Student: The target is protein sym1 from Debaryomycetaceae.

Target sequence: MRKLIVALFIETVSLCVAYYEYDNIALIHPMLAPTLLGCVSGALAQSTNQYLKKKFTPNKIAKFMVWGCINGFFTSAWINILVTKIDNLFYRIVIDQTVGAVMFQLIFNILNSLWDQGEVFSPTTRASFFKSLKYSYFFWPFFSVLLFMFIPQSMMFPSNCLANLFWNLILSKIA

Starting minibinder: DIEIIKIQIKILENMLKRAKKEIKELEKKLSKTTSKEEIKIIKEEIEIKKIEAKIIKILLKLAKIFLKELEEEE

Predicted structure:
Amino acid sequence: MRKLIVALFIETVSLCVAYYEYDNIALIHPMLAPTLLGCVSGALAQSTNQYLKKKFTPNKIAKFMVWGCINGFFTSAWINILVTKIDNLFYRIVIDQTVGAVMFQLIFNILNSLWDQGEVFSPTTRASFFKSLKYSYFFWPFFSVLLFMFIPQSMMFPSNCLANLFWNLILSKIA
Amino acid sequence: DIEIIKIQIKILENMLKRAKKEIKELEKKLSKTTSKEEIKIIKEEIEIKKIEAKIIKILLKLAKIFLKELEEEE
């Protein structure tokens, strides 16, 4: 438990630093900032769930760090594509909830299966995919409407990062 | 863990130094500005930066406490 509390503190400070220094990190490379922010938020989400369960599993924290990197990188690219290629708000939300949701849940569940079992496709992977997709459709439609309707383009990715922290908490609970 | 916290303390100290410098620059800009609307914008920006500096100070205090406790156990 003490190592978990130290990990939570390190991850919380790292998240605050990544958020505060986001623009400076983006100057080094535009995709480095979302990748680092995703990595830290994934680690923090998994560590938080482990604290609530009172069980320390460093391997799962490492898994969510890798997932966080993948999620941060591809979410930033995905939002840019949606904003630049699709002007209609309704079509943005529909495409995000059809293509985006399926793509990200597929990636997560393939990573999870490879990490835990060394397999890409299994009956367990299929069941986990549909479970995570179901929870995705309870969470992301509301946020997608808020993001594309009310949030300026410059703030879209930072706002999405906050939503991703909560989503990673959901994923760590069901995984 | 000890080394990671030491690195975080250095980063937080640099962040605090920059935040204080930015507040001074904004206060200097405020004294030169005569437009009522620009004055309100600058004052709001100063208050946001002051809140950020307070948060950084709190994180520094906690990090130093954690570092001290971890070093005493070693």
């Amino acid at each position: 438990m003490r190592k978990l509390i130290v990990a939570l503190f390190i991850e919380t400070v790292s998240l605050c630093v990544a958020y505060y220094e986001y623009d400076n990190i983006a100057l080094i490379h535009p995709m480095l900032a979302p990748t680092l922010l995703g990595c830290v938020s994934g680690a923090l989400a998994q560590s938080t769930n482990q604290y609530l369960k009172k069980k320390f599993t460093p391997n799962k924290i490492a898994k969510f760090m890798v997932w966080g990197c993948i999620n941060g990188f591809f979410t930033s690219a995905w939002i840019n594509i949606l904003v630049t290629k699709i002007d209609n708000l309704f079509y943005r939300i529909v495409i995000d909830q059809t293509v985006g949701a399926v793509m990200f849940q597929l990636i997560f569940n393939i990573l999870n299966s490879l990490w835990d079992q060394g397999e890409v496709f299994s009956p367990t992977t299929r069941a986990s995919f549909f479970k995570s997709l179901k929870y995705s459709y309870f969470f992301w439609p509301f946020f997608s409407v808020l993001l594309f309707m009310f949030i300026p383009q410059s703030m879209m990715f930072p706002s999405n990062c906050l939503a991703n922290l909560f989503w990673n908490l959901i994923l760590s609970k069901i995984a | 863990d000890i080394e990671i916290i030491k690195i975080q303390i250095k980063i937080l100290e640099n962040m605090l130094k920059r935040a204080k410098k930015e507040i001074k620059e904004l206060e200097k800009k405020l004294s030169k500005t005569t437009s009522k609307e620009e004055i309100k914008i600058i004052k709001e920006e100063i208050e946001i930066k002051k809140i950020e500096a307070k948060i950084i100070k709190i994180l520094l205090k906690l990090a130093k406490i954690f570092l001290k406790e971890l070093e005493e156990e070693e």

Every structure and effect on binding discussed here comes from computation, not experiment.

Does Ile48Val make the binder stick better to the target?

Tutor: No, predicted binding stays roughly where it was. Position 48, in the binder's second helix, has no steady target contact with either side chain, so losing a methyl group probably matters little. The starting design remains the parent sequence.

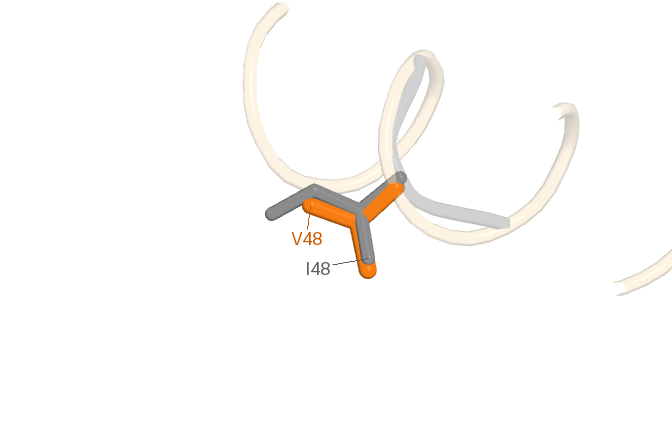
Ile48Val, with the old side chain gray and the new one orange; target residues, blue in close-ups, are too distant to appear here. Only one of the repeated predictions is pictured each time, with dashes for its possible hydrogen bonds; some don't hold up in repeat predictions, and the text doesn't count them.

Student: Would you expect Ile4Trp, Gln8Trp, Glu52Phe and Glu73Tyr together to loosen the binder's hold?

Tutor: Yes, the predicted hold loosens greatly, and the edits are dropped. In the parent sequence, Ile4 and Gln8 lie against the target's Ile10, Glu52 rests on its Tyr20, and Glu73 forms a salt bridge with its Arg2. The variant has no reliable pose. Its bulky rings may crowd the interface, but no single edit can be blamed.

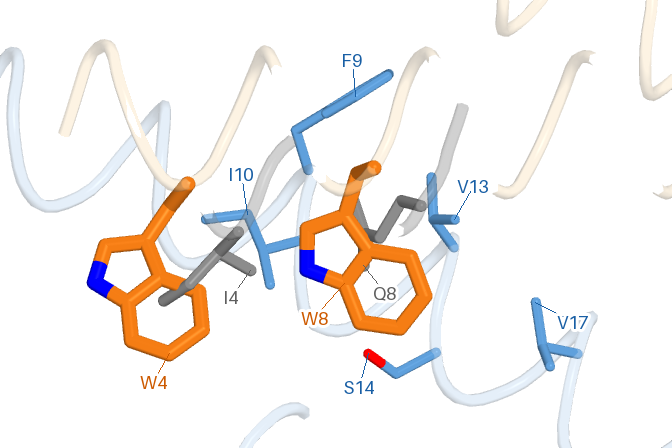
Gln8Trp and Ile4Trp, with target Phe9, Ile10, Val13, Ser14 and Val17.

Student: For Glu22Met, which way does binding move?

Tutor: Neither way, in the prediction. Glu22, in the first helix, only grazes the target's Tyr20, and methionine finds no steady partner. Little is lost or gained, and the parent sequence stays.

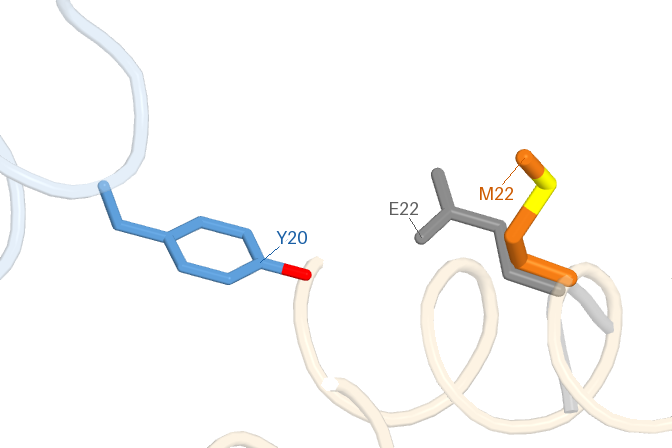
Glu22Met, with target Tyr20.

Student: Can the Gln8Gly variant out-bind the parent sequence?

Tutor: Yes, it is predicted to, and Gly8 is carried forward. Gln8, in the first helix, packs against the target's Ile10 and Val13 and hydrogen-bonds to Ser14 and the Ile10 backbone. Glycine merely brushes the target's Phe9 and Val13, but the whole pose shifts. The binder's Ile5 and Leu12 now meet Phe9, and its Ile11 moves from Val17 to Val13, while its Leu59 leaves Cys16 and its Leu62 leaves Phe9. Removing the side chain may let the helix settle against this hydrophobic surface in a way that outweighs the lost hydrogen bonds.

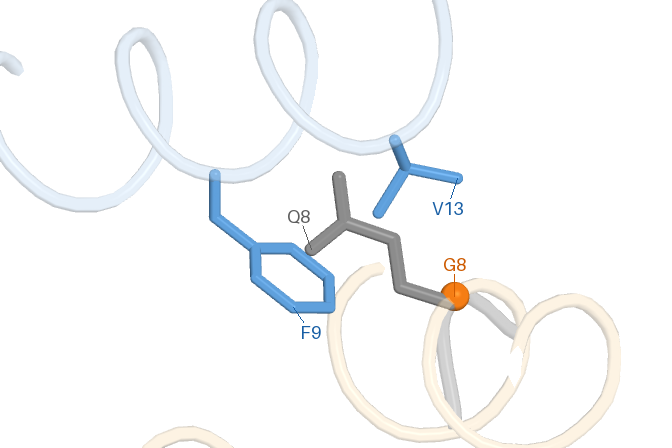
Gln8Gly, with the old binder laid onto the new pose beside target Phe9 and Val13.

Student: Does Met15Leu improve binding?

Tutor: Yes, predicted binding improves, and Leu15 joins the parent sequence. Both side chains reach from the first helix to the target's Cys16, Val17 and Tyr20, so the contacts alone don't explain the gain. Leucine is branched and less flexible, and may fit this nonpolar patch more snugly.

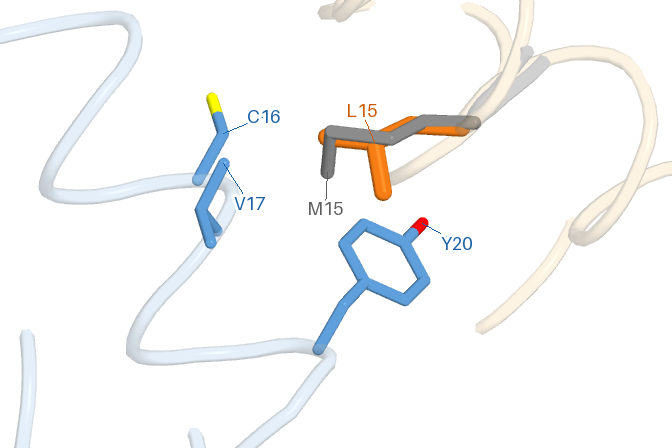
Met15Leu, with target Cys16, Val17 and Tyr20.

Student: Would you expect Leu70Met to weaken the hold?

Tutor: No, the modelled hold is about the same, and Leu70 stays. Near the end of the second helix, either residue lies against the target's Arg2. The nonpolar stretch of that arginine seems to accept both shapes.

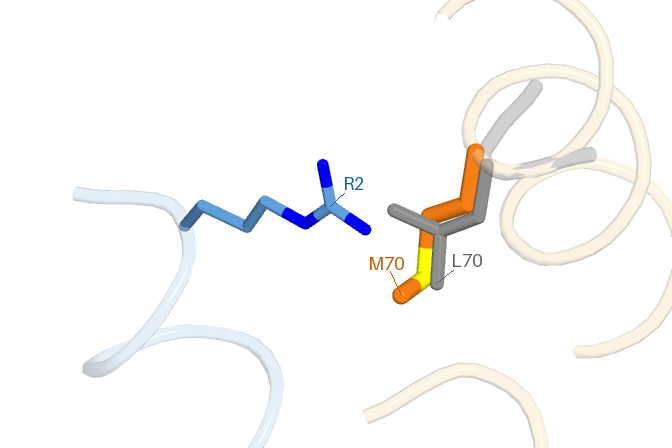
Leu70Met, with target Arg2.

Student: What is the direction of any change with Leu59Met?

Tutor: Downward: predicted binding deteriorates, so Leu59 stays. From the second helix, leucine packs against the target's Thr12. Methionine keeps that contact and also reaches Cys16, so touching more of the target is no guarantee of improvement. Its flexibility may be a cost, though the contacts don't establish why it fares worse.

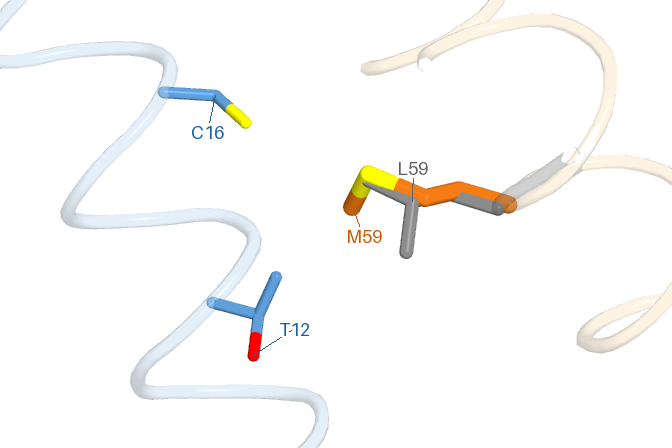
Leu59Met, with target Thr12 and Cys16.

Student: Can a variant with Asp1Glu, Leu15Val, Arg18Ala and Glu73Ile beat the parent sequence?

Tutor: No, it falls far short in the prediction and is set aside. Beforehand, Asp1 just grazes the target's Val6, Leu15 covers its Cys16, Val17 and Tyr20, and Arg18 and Glu73 form salt bridges with its Glu21 and Arg2, respectively. Afterwards, no dependable pose emerges. Shortening a central hydrophobic side chain while removing charge pairs could explain this, but the effects cannot be separated.

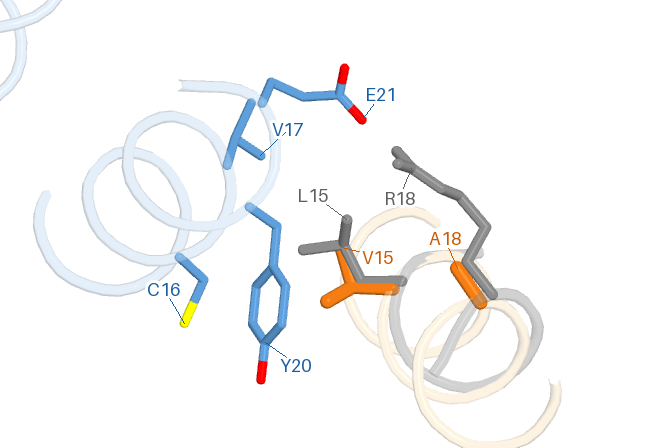
Leu15Val and Arg18Ala, with target Cys16, Val17, Tyr20 and Glu21.

Student: On the current parent sequence, does Ile48Val make the binder stick better?

Tutor: No, computed binding again stays about level, and Ile48 remains. Position 48 now touches the target's Ser154 and Met155, but valine reaches both too. The extra methyl group of isoleucine appears dispensable.

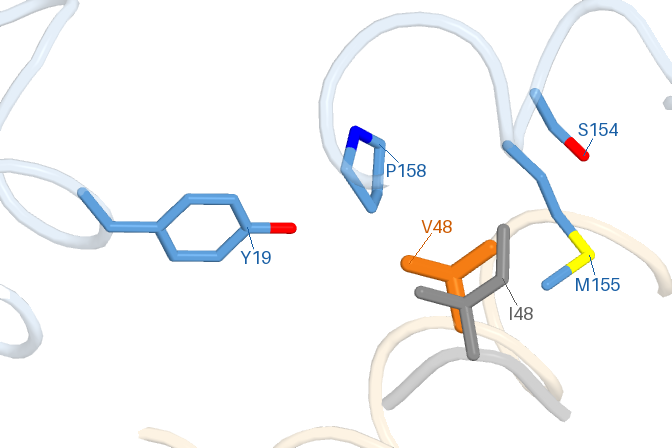
Ile48Val, with target Tyr19, Ser154, Met155 and Pro158.

Student: Would you expect Glu73Asp to loosen the hold?

Tutor: No, the predicted hold is essentially unchanged, and the edit is not kept. Glu73, at the far end of the second helix, pairs with the target's Arg2. The shorter aspartate keeps the charge but loses steady contact. That salt bridge therefore seems to contribute little, perhaps because water competes well at the edge of an interface.

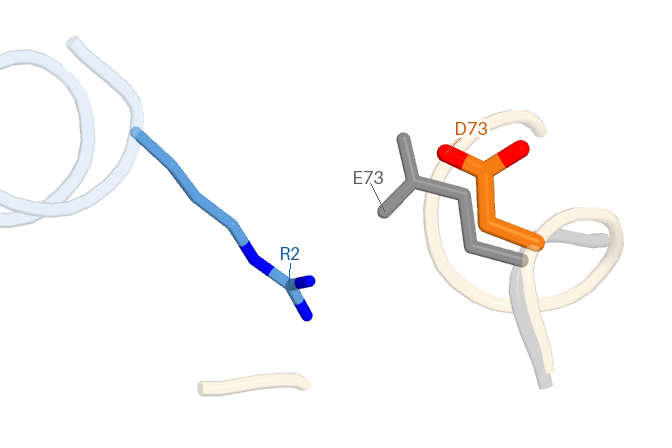
Glu73Asp, with target Arg2.

Student: Which way does Glu47Phe take binding?

Tutor: Upward: predicted binding improves, and Phe47 is carried forward. Glu47, in the second helix, has no steady target contact, whereas phenylalanine packs against the target's Met155. Aromatic rings pair well with methionine's sulfur-containing side chain, which plausibly outweighs the binder's Ile48 losing touch with the target's Ser154.

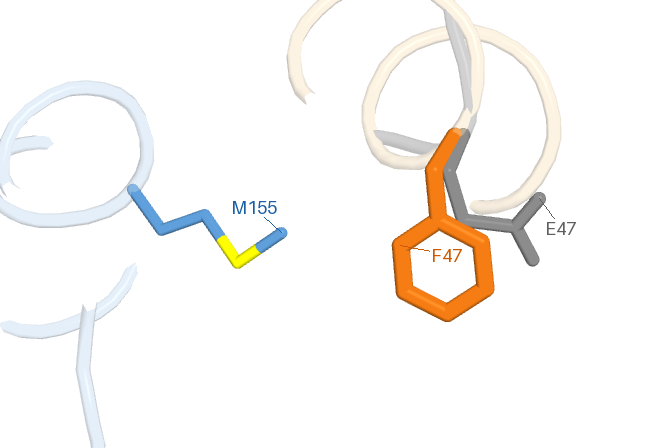
Glu47Phe, with target Met155.

Student: Can Ile41Leu out-bind the parent sequence?

Tutor: No, the prediction is a tie, and Ile41 stays. Early in the second helix, neither of these similar side chains makes steady contact with the target.

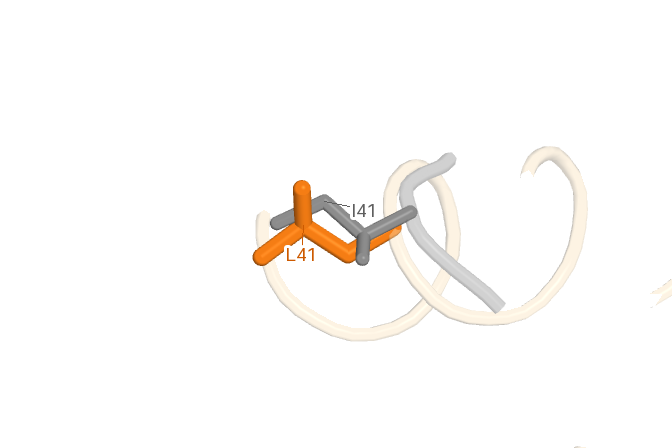
Ile41Leu, with no target residue near enough to draw.

Student: With Phe47 in place, does Leu70Met help the binder stick?

Tutor: No, predicted binding is still roughly the same. Methionine rests on the target's Arg2 just as leucine does. The binder's Asp1 gains a salt bridge to that arginine, with no evident benefit overall, and the parent sequence keeps Leu70.

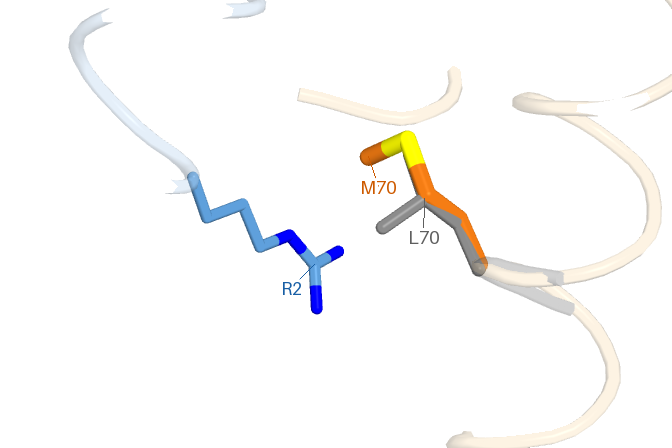
Leu70Met, with target Arg2.

Student: Would you expect Ala19Leu, Glu45Met, Ile56Leu and Phe66Leu together to loosen the hold?

Tutor: No, they are predicted to tighten it, and all four enter the parent sequence. In the first helix, Ala19 hardly reaches the target's Tyr20, while leucine packs against it. In the second, Met45 brushes the target's Ser154, where glutamate had no steady contact. Position 56 gives up Tyr20 and only skims the target's Cys16, and position 66 keeps the target's Ile5 but loses its Val6.

Elsewhere, the binder's Arg18 gains packing against Tyr20 and its Glu22 a hydrogen bond to it, while its Glu52 loses one. The binder's Asp1 pairs with Arg2, and its Leu12 leaves Phe9. Better enclosure of the Tyr20 ring may be what helps, but the credit belongs to the set.

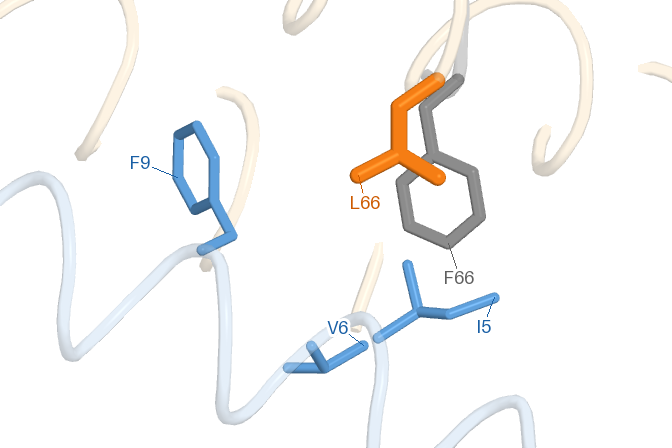
Phe66Leu, with target Ile5, Val6 and Phe9.

Student: For Ile4Val, Ile5Arg, Ile11Leu and Leu12Phe together, how does binding change?

Tutor: It goes sharply downward in the prediction, so none is kept. These first-helix residues form a hydrophobic strip: Ile4 meets the target's Ile10, Ile5 its Phe9, Ile11 its Val13, and Leu12 its Val13 and Cys16. The variant cannot be placed on the target with any certainty. Adding a charge to this strip while reshaping the rest probably spoils the fit, though the individual roles are unknown.

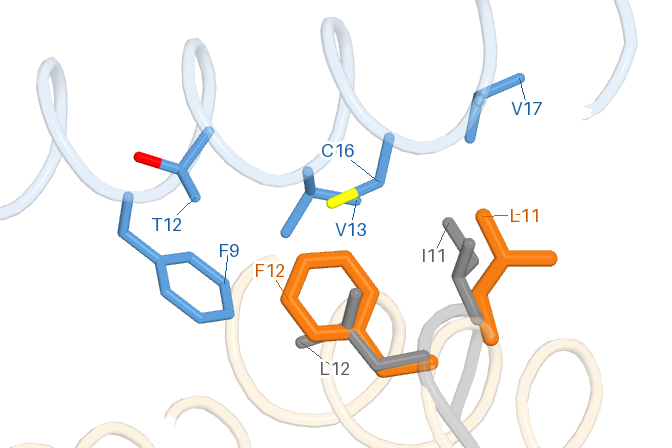
Leu12Phe and Ile11Leu, with the variant laid onto the earlier design's pose beside target Phe9, Thr12, Val13, Cys16 and Val17.

Student: Can a variant with Asp1Glu, Glu22Leu, Glu44Tyr and Glu52Phe bind better than the parent sequence?

Tutor: No, it is predicted to fall short, and the parent sequence stands. Glu1 preserves the contacts with the target's Arg2 and Val6, but Leu22 loses both the hydrogen bond and the packing with its Tyr20. Glu44 touches the target's Pro152 and Met155 and hydrogen-bonds to Ser154; tyrosine keeps Met155 but turns to Ile151 and bonds to Ser159. Phe52 lies against the target's Cys16, Tyr19 and Tyr20, without glutamate's hydrogen bond to Tyr19.

The binder's Ile41, Met45 and Leu56 gain packing, while its Phe47 leaves Met155 and its Ile48 leaves Pro158. The added hydrophobic contact may not repay the lost hydrogen bonds to the target's tyrosines, though no edit is isolated here.

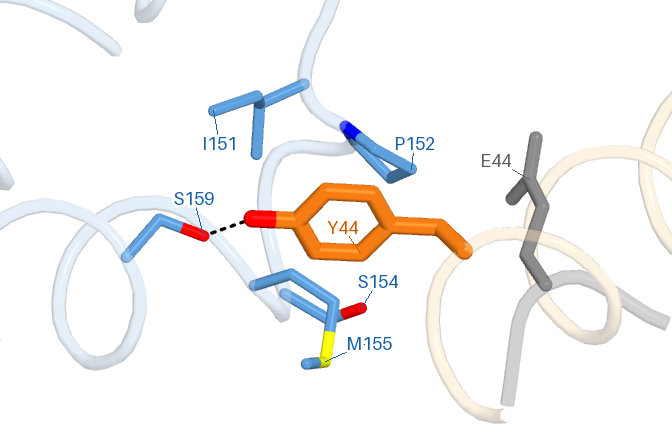
Glu44Tyr, with target Ile151, Pro152, Ser154, Met155 and Ser159.

Student: Does Glu52Trp alone make the binder stick better?

Tutor: No, it makes predicted binding much worse and is discarded. Tryptophan packs against the target's Cys16 and Tyr19 but loses glutamate's hydrogen bond to Tyr19. The binder's Leu12 and Leu15 also lose Cys16, and its Glu22 no longer packs against Tyr20. The large ring may wedge the first helix away from the target. This fits the poor showing of both variants containing Phe52, although those have other edits too.

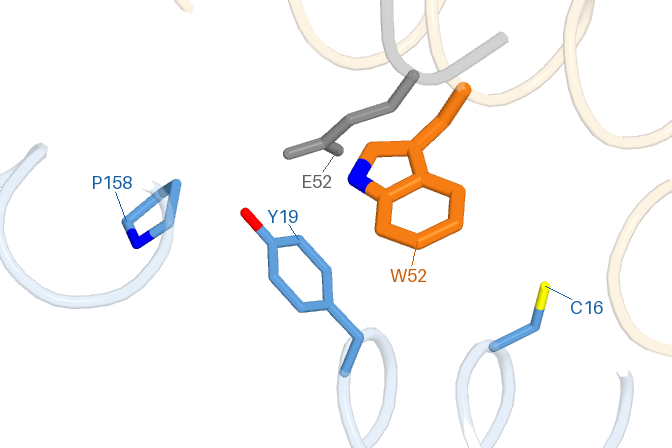
Glu52Trp, with target Cys16, Tyr19 and Pro158.

Student: Which design is best overall?

Tutor: The one carrying Gln8Gly, Met15Leu, Ala19Leu, Glu45Met, Glu47Phe, Ile56Leu and Phe66Leu. It is predicted to bind far better than the starting design, with a confidently modelled interface.

Final sequence: DIEIIKIGIKILENLLKRLKKEIKELEKKLSKTTSKEEIKIIKEMIFIKKIEAKILKILLKLAKILLKELEEEE

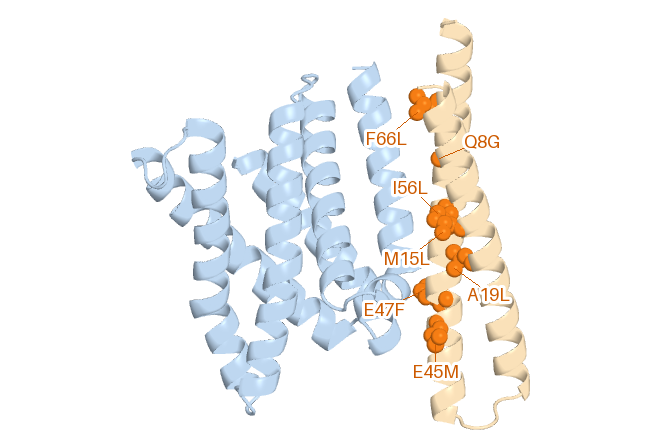
The final complex, with the target pale blue, the binder pale orange and side chains that differ from the start as orange spheres.

Student: What does this target want from a binder?

Tutor: The predictions favor aliphatic side chains at binder positions 4, 5, 11, 12 and 15, running along the target's Phe9, Ile10, Val13, Cys16 and Val17. Glycine does better than glutamine at position 8, and leucine better than methionine at 15 and 59. Phe47 adds an aromatic contact with the target's Met155, next to where the binder's Glu44 and Ile48 sit.

Around the target's Tyr19, Tyr20 and Glu21, the favored design mixes chemistries: Leu19 for packing, Glu22 and Glu52 for hydrogen bonds, and Arg18 for a salt bridge. Of these, only position 52 is varied alone in that arrangement. Conservative edits at 41, 48, 70 and 73 make little predicted difference.

The predictions argue against a bulky ring at position 52, most clearly tryptophan. Less certainly, since the edits come in groups, they also disfavor adding charge or large rings to the first helix's hydrophobic strip.